User: What surface of the target does this nanobody cover? The target is a WYL domain-containing protein from Siminovitchia, possibly just one domain of it.

Target sequence: MKQVFERAAMSKGNVEIIYMSSNRQFTKRIIKVLSISNTVIQAYCYQKHSFRTFKIENVLSASPVPSIKSGSLR

Starting nanobody: QVQLVESGGGLVQAGGSLRLSCAASGRTSNILAMGWFRQAPGKERESVAAINVFGTRTHYADSVKGRFTISRDNSKNTVYLQMNSLKPEDTAVYYCAAIGDSSYDTFKLKTYWGQGTQVTVSS

Modelled complex:
């Protein structure tokens, strides 16, 4: 899990996550990872248009977003 | 186009155990995770436990950690919820959920719901 975020931070790529939000519902988030620790990810969240801190324990799934020059994620 | 078949609910004494199961059928190729949600009267539906399609990560609500265990059958789109040390506050309708990508919106999930099964824990 952590390796996906570490690679994305170095490549400045995006990651798609399934995340348990504070309202107790799973949401899809597309994030640009800025930094990662043992417990949190600091990232820009495209859905919220803001920088957010994500708890790693609340991530159910993480996948790199393919580098496609479509611009649909922005 | 995803059907969910739930079983295992019922009435049980506090401290007891139940095992829920849920099988998904239909167009299951886009499912990314399955899990259980619950809704008590007057409350919003909340996540209880979830497992990703590969079985490599789980998530539990804080209120059930250490008491509930979610698992999946690797050969089937079937998940199980083992509920131990049940408390009256666990009383709710439990819904199986299958979580996948939305076909036409890359920013959204599509969630499929079962009909729900009642779990009642008496003291």

Reply: It covers a largely hydrophobic patch of strands, including target I18, F26, I30 and L60, bordered by charged E16, R24 and K28 and a short helix at I56 to N58. Numbering runs sequentially along each chain, without an antibody scheme. Every structure and outcome here is a computed prediction, not a laboratory measurement.

User: With the starting nanobody as the current lead, determine whether binding rises after T58R/D101S.

Reply: No, it is predicted to fall. In CDR3, D101 forms a salt bridge with target K28, whereas serine only grazes it, which may outweigh the relief of removing a negative charge near target E16. Position 58 in CDR2 merely brushes target L60 either way, and binder F107 loses target I30.

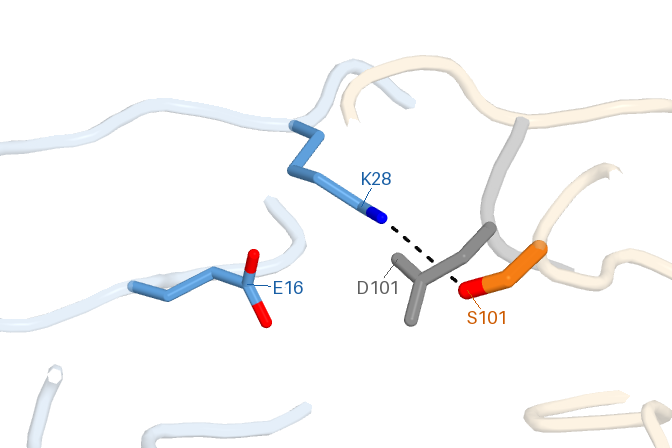
D101S beside target E16 and K28, with the old side chain gray, the new one orange and target residues blue. Throughout, dashed lines are the polar contacts of just the one model drawn; only those that persist from model to model count as bonds in the text.

User: Judge the A50H/T58L/L109Y variant: does binding drop?

Reply: Yes, predicted binding drops sharply, and no reliable pose emerges. In the lead, A50 in CDR2 rests against target F26 and L60, and L109 in CDR3 against target F26, T27 and K28. Bulkier rings may not fit there, though no substitution is isolated.

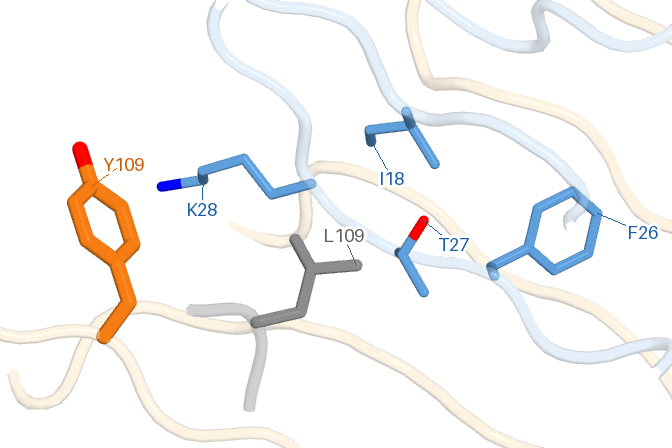
L109Y laid onto the earlier design's pose, with target I18, F26, T27 and K28.

User: Should I prioritize A50L/I99L/F107T when choosing binders to make?

Reply: No, deprioritize it; modelled binding falls. Both leucines keep the old contacts, including target F26. But F107 in CDR3 lies against target I30, Q47 and L73, while the small, polar threonine only skims target K28, a plausible loss of hydrophobic burial. Binder H59 also loses its hydrogen bond to target N58.

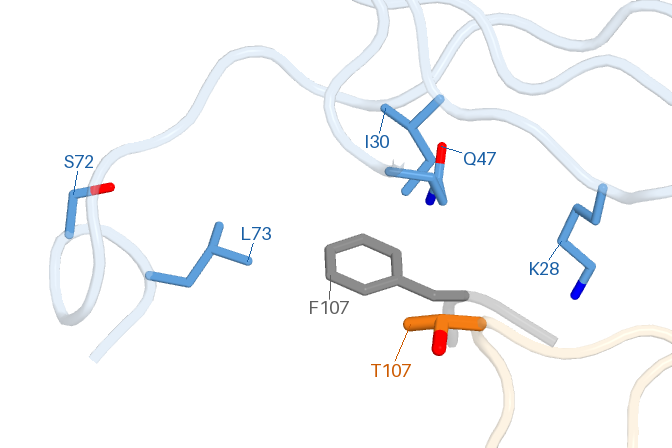
F107T with target K28, I30, Q47, S72 and L73.

User: Is R57Q/I99N worse at binding than the current lead?

Reply: Yes, it is predicted to be worse. R57 in CDR2 hydrogen-bonds to the backbone of target I56 and V59; glutamine retains contact with target M1 and L60 but loses those bonds. N99 still meets target F26, though an amide probably suits that ring less than isoleucine does.

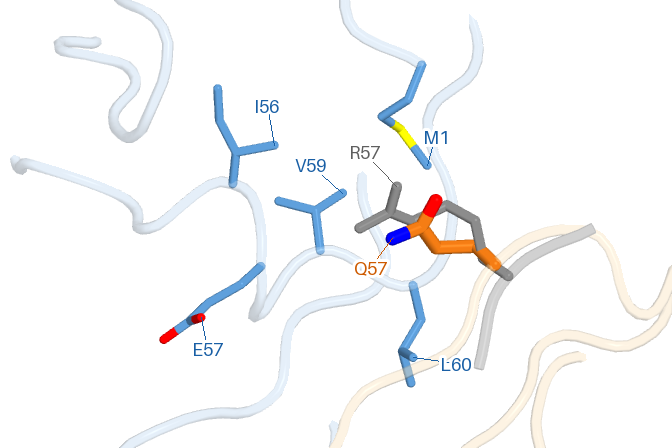
R57Q with target M1, I56, E57, V59 and L60.

User: Determine whether binding rises after A50I/T58V/I99L.

Reply: No, computed binding falls. I50 and L99 keep their target partners, and V58 loses only a faint touch on target L60. Elsewhere, binder F37 leaves target F26 and binder H59 loses its bond to target N58, so extra bulk at 50 may displace neighbors.

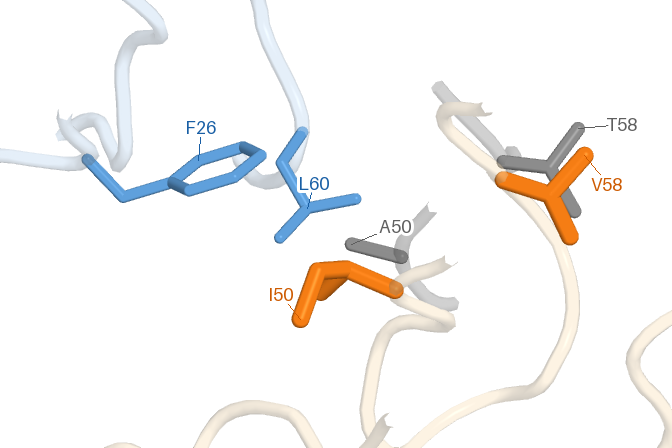
A50I/T58V with target F26 and L60.

User: Judge the A33I/I99V variant: does binding drop?

Reply: No, it is predicted to climb, making this the current lead. A33 in CDR1 hardly reaches target L60, while isoleucine contacts target I18, F26 and L60, apparently filling a hydrophobic gap. The smaller V99 keeps target F26. In the framework, binder E44 gains a salt bridge to target R24, and binder S47 a backbone hydrogen bond with target N23. Neither substitution can take sole credit.

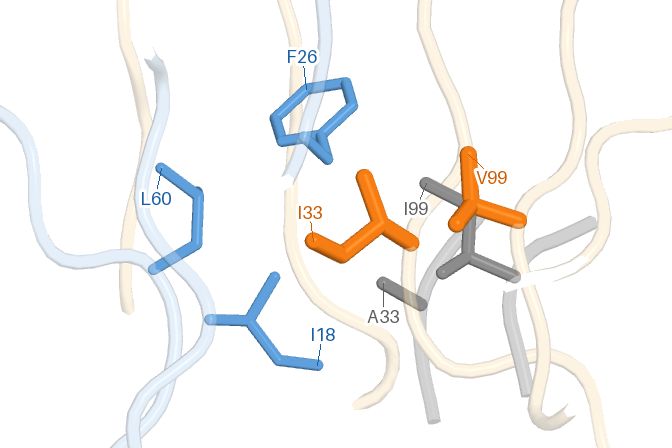
A33I/I99V with target I18, F26 and L60.

User: Should I prioritize D101R/F107M/L109I?

Reply: No, move it down the list; expected binding falls. R101 forms a salt bridge with target E16 but puts positive charge beside target K28, the aspartate's former partner. M107 trades contact with target I30 for a backbone hydrogen bond to K28, and I109 loses target F26. Reduced hydrophobic contact and charge repulsion could both contribute.

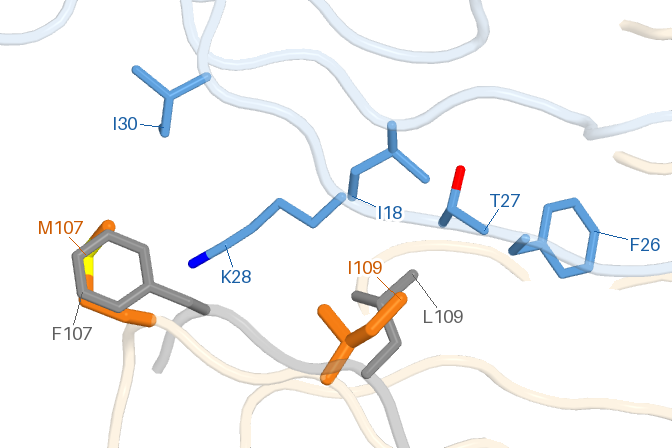
L109I/F107M with target I18, F26, T27, K28 and I30.

User: Is M34Y/D101N/F107L worse than the current lead?

Reply: No, it is predicted to be better and becomes the current lead. N101 replaces the salt bridge to target K28 with a hydrogen bond, and a neutral amide may suit a spot between that lysine and target E16. L107 preserves the contact with target I30. Position 34 in CDR1 has no consistent target contact before or after, so the source of the gain is uncertain.

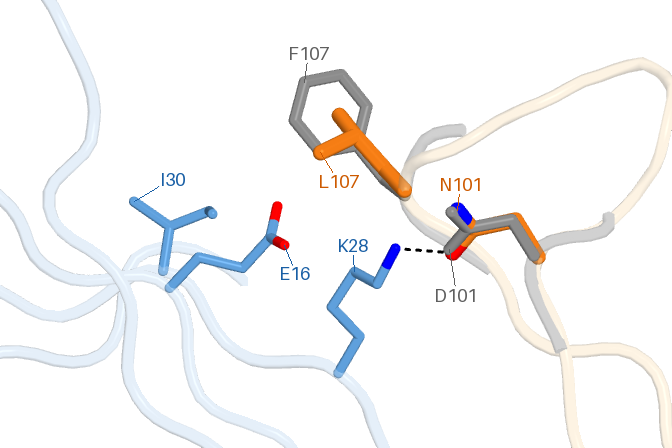
F107L/D101N with target E16, K28 and I30.

User: Determine whether binding rises after L32R/R57S/L109V.

Reply: No, it falls in the prediction. R32 in CDR1 keeps target I18 and adds a salt bridge to target E16 and a hydrogen bond to target S61, but sits near the positive K28. S57 loses the arginine's backbone bonds and target M1, while V109 loses target F26 and T27. The shorter side chains seem to surrender more than R32 adds.

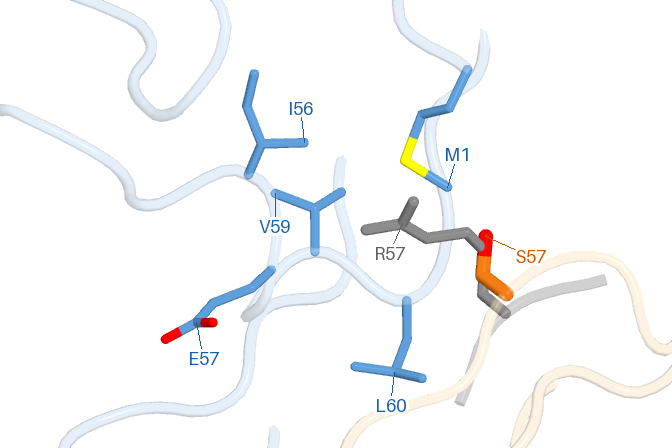
R57S with target M1, I56, E57, V59 and L60.

User: Judge the F54S/T106K variant: does binding drop?

Reply: No, predicted binding holds about steady, and the lead stays. Position 54 in CDR2 makes no lasting target contact with either residue. Position 106 in CDR3 hydrogen-bonds to target K28 through its backbone, which lysine supplies just as threonine does.

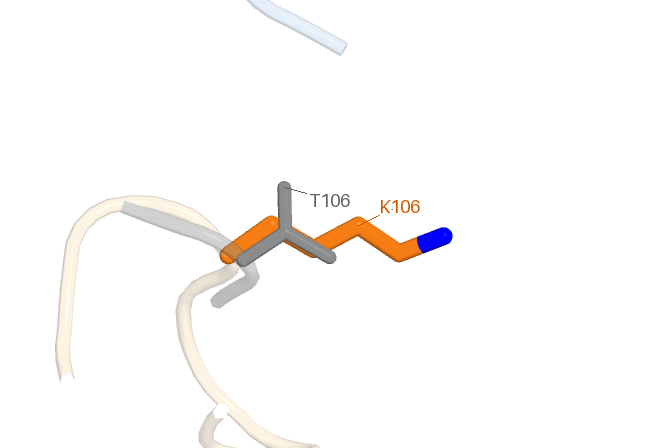
T106K, with no target residue close enough to draw.

User: Should I prioritize N30S/S103E?

Reply: There is no particular reason to; modelled binding is essentially unchanged. Neither position 30 in CDR1 nor 103 in CDR3 engages the target consistently, before or after, which probably explains why even an added charge is tolerated.

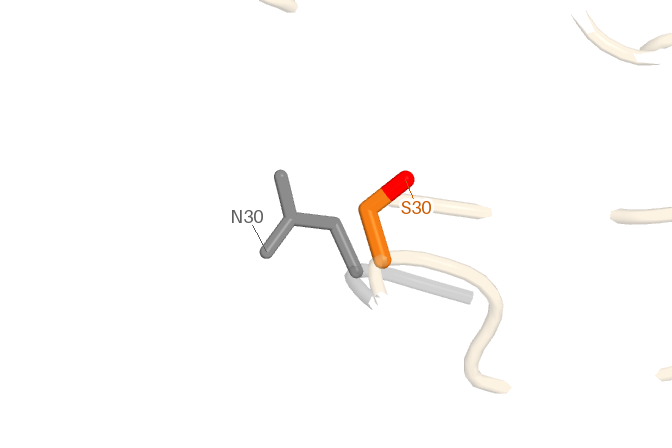
N30S, with no target residue near enough to show.

User: Is L32V/I51V worse than the current lead?

Reply: No, it is predicted to be roughly equivalent, so the lead stands. Valine at 32 still reaches target I18, and trimming 51 in CDR2 removes only a glancing contact with target L60. The hydrophobic contact is evidently preserved well enough.

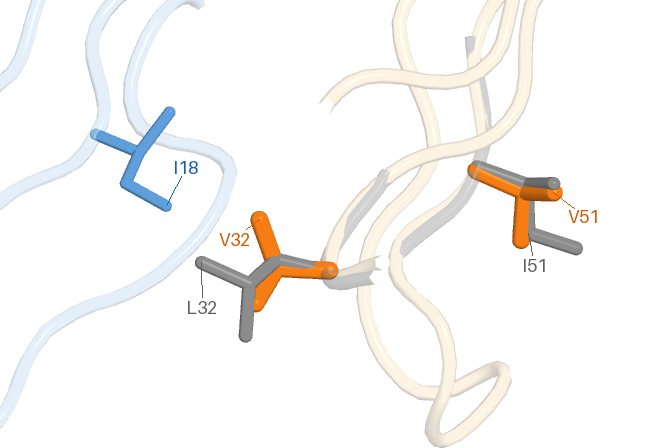
L32V/I51V with target I18.

User: Determine whether binding rises after A50I/L107H.

Reply: No, computed binding falls steeply. The more polar H107 loses target I30 and only grazes target K28. I50 adds target L60 to its F26 contact, but binder I33 loses F26, and binder E44 and S47 lose their bonds to target R24 and N23. Crowding at 50 would fit the other enlargements there, although each comes with other substitutions.

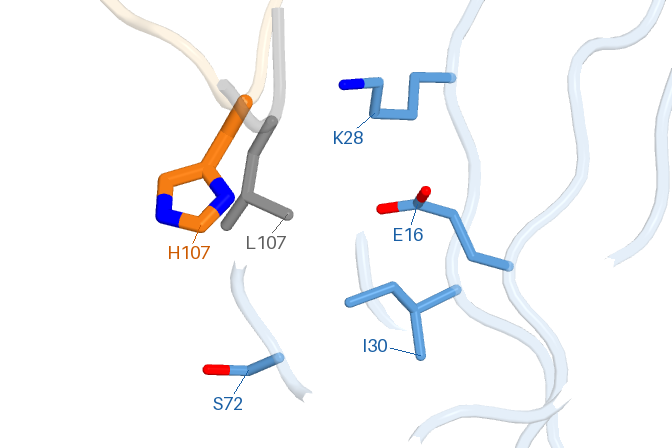
L107H with target E16, K28, I30 and S72.

User: Judge the R57G/T58V variant: does binding drop?

Reply: Yes, it is expected to drop. Glycine gives up the bonds to the backbone of target I56 and V59 and scarcely meets target M1 and L60. Position 58 keeps its faint contacts with target E57 and L60, so the missing arginine is the likelier cause.

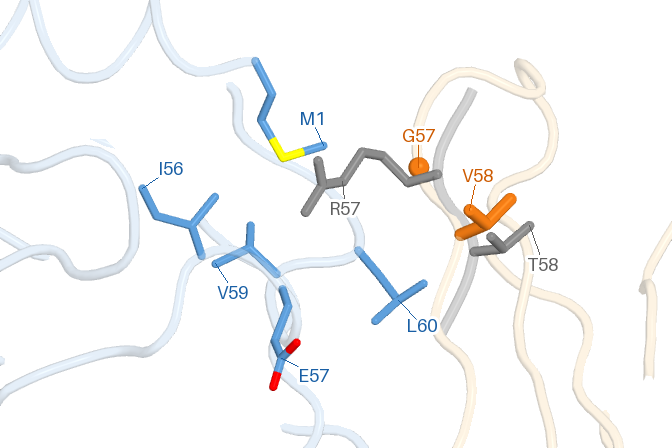
R57G/T58V with target M1, I56, E57, V59 and L60.

User: Should I prioritize R57M/H59M?

Reply: No, set it aside; predicted binding falls. M57 lies against target M1, L60 and S61, and M59 in CDR2 against target M20, N58 and L60. Yet the arginine's backbone bonds and the histidine's hydrogen bond to N58 are gone, suggesting that nonpolar contact cannot replace them.

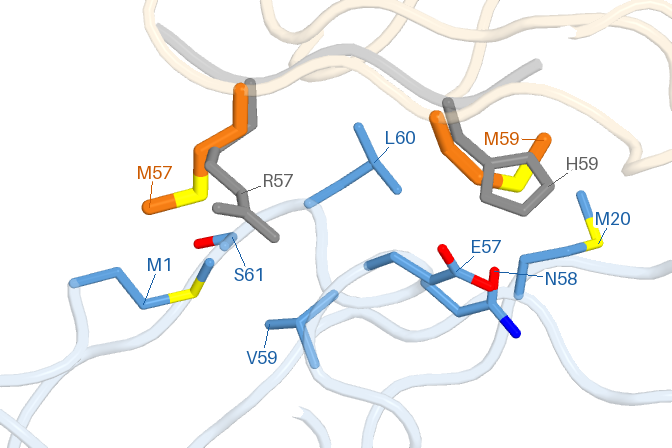
R57M/H59M with target M1, M20, E57, N58, V59, L60 and S61.

User: Is T106D/L109D worse than the current lead?

Reply: Yes, it is predicted to be far worse, with no dependable pose. In the lead, T106 bonds to target K28 through its backbone, and L109 covers target F26, T27 and K28. Since 106 tolerates lysine, the likelier problem is a carboxylate replacing that hydrophobic leucine.

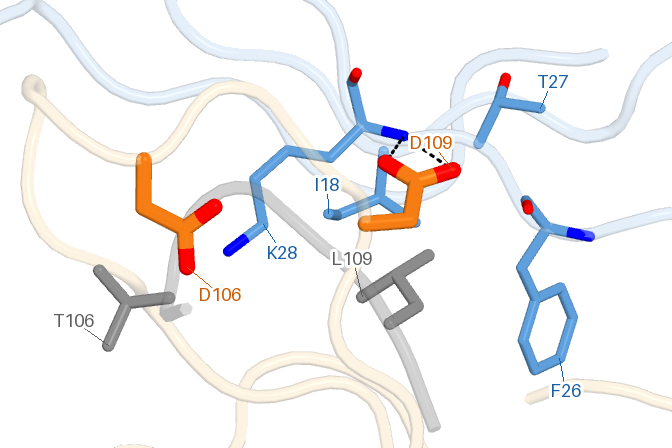
L109D/T106D with target I18, F26, T27 and K28.

User: Determine whether binding rises after L32S/I33Y.

Reply: No, modelled binding falls a long way. Serine loses the leucine's contact with target I18. Y33 still meets target I18, F26 and L60, but binder F37 loses target R24 and F26, and binder E44 loses its salt bridge. The larger ring may push the framework away.

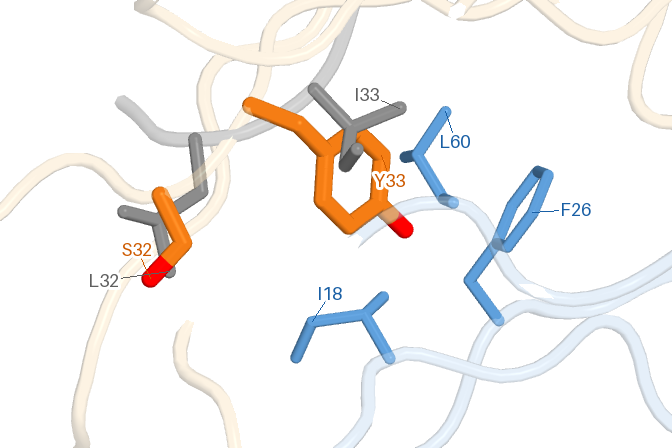
I33Y/L32S with target I18, F26 and L60.

User: Judge the F54S/S103E/T106K variant: does binding drop?

Reply: No, it stays about level in the prediction, and the lead is retained. Positions 54 and 103 remain without stable target contacts, and K106 keeps the backbone bond to target K28, consistent with these substitutions' behavior in earlier candidates.

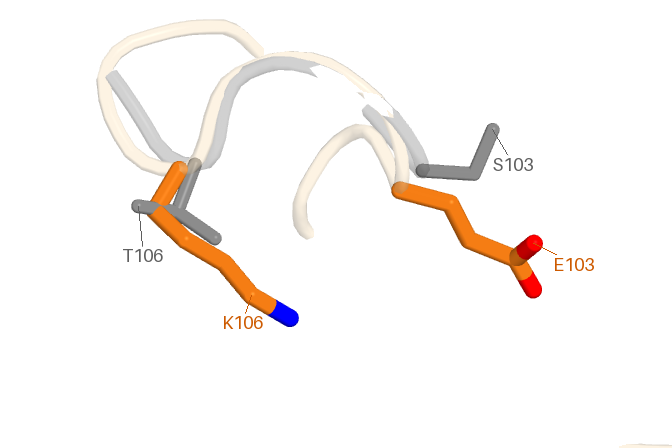
T106K/S103E, with no target residue close enough to draw.

User: Which design is best overall?

Reply: The one carrying A33I/M34Y/I99V/D101N/F107L. It is predicted to bind far better than the start, with moderate confidence in its interface.

Final sequence: QVQLVESGGGLVQAGGSLRLSCAASGRTSNILIYGWFRQAPGKERESVAAINVFGTRTHYADSVKGRFTISRDNSKNTVYLQMNSLKPEDTAVYYCAAVGNSSYDTLKLKTYWGQGTQVTVSS

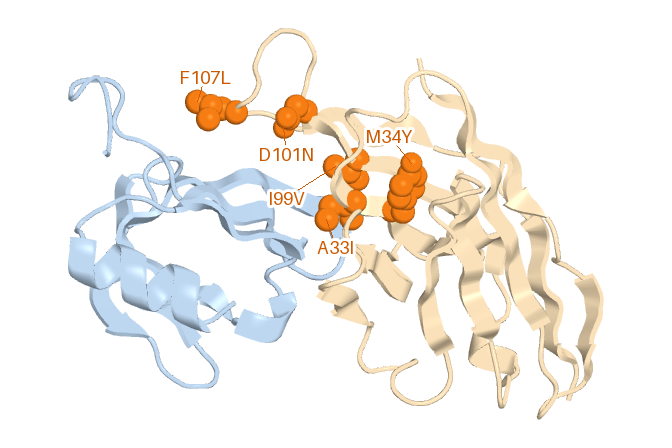
The final complex, with the target pale blue, the binder pale orange and side chains that differ from the start as orange spheres.

User: What does this target want from a binder?

Reply: The predictions favor well-fitted hydrophobic side chains over target I18, F26, I30 and L60. On the binder, that means leucine or valine at 32, isoleucine at 33, a small alanine at 50, valine at 99 and leucines at 107 and 109, supported by framework F37.

Around that patch, they favor binder R57 bonding to the backbone of target I56 and V59, H59 bonding to target N58, and a neutral N101 bonding to target K28. Framework E44 and K65 form salt bridges with target R24 and E57, and S47 pairs its backbone with target N23. Binder positions 30, 54, 103 and 106 tolerate the changes that leave predicted binding level, so they appear to offer some freedom.

The predictions argue against replacing R57, enlarging 50, putting tyrosine at 33, placing polar residues at 107 or exchanging L109. Because substitutions come in groups, each of these preferences is an inference.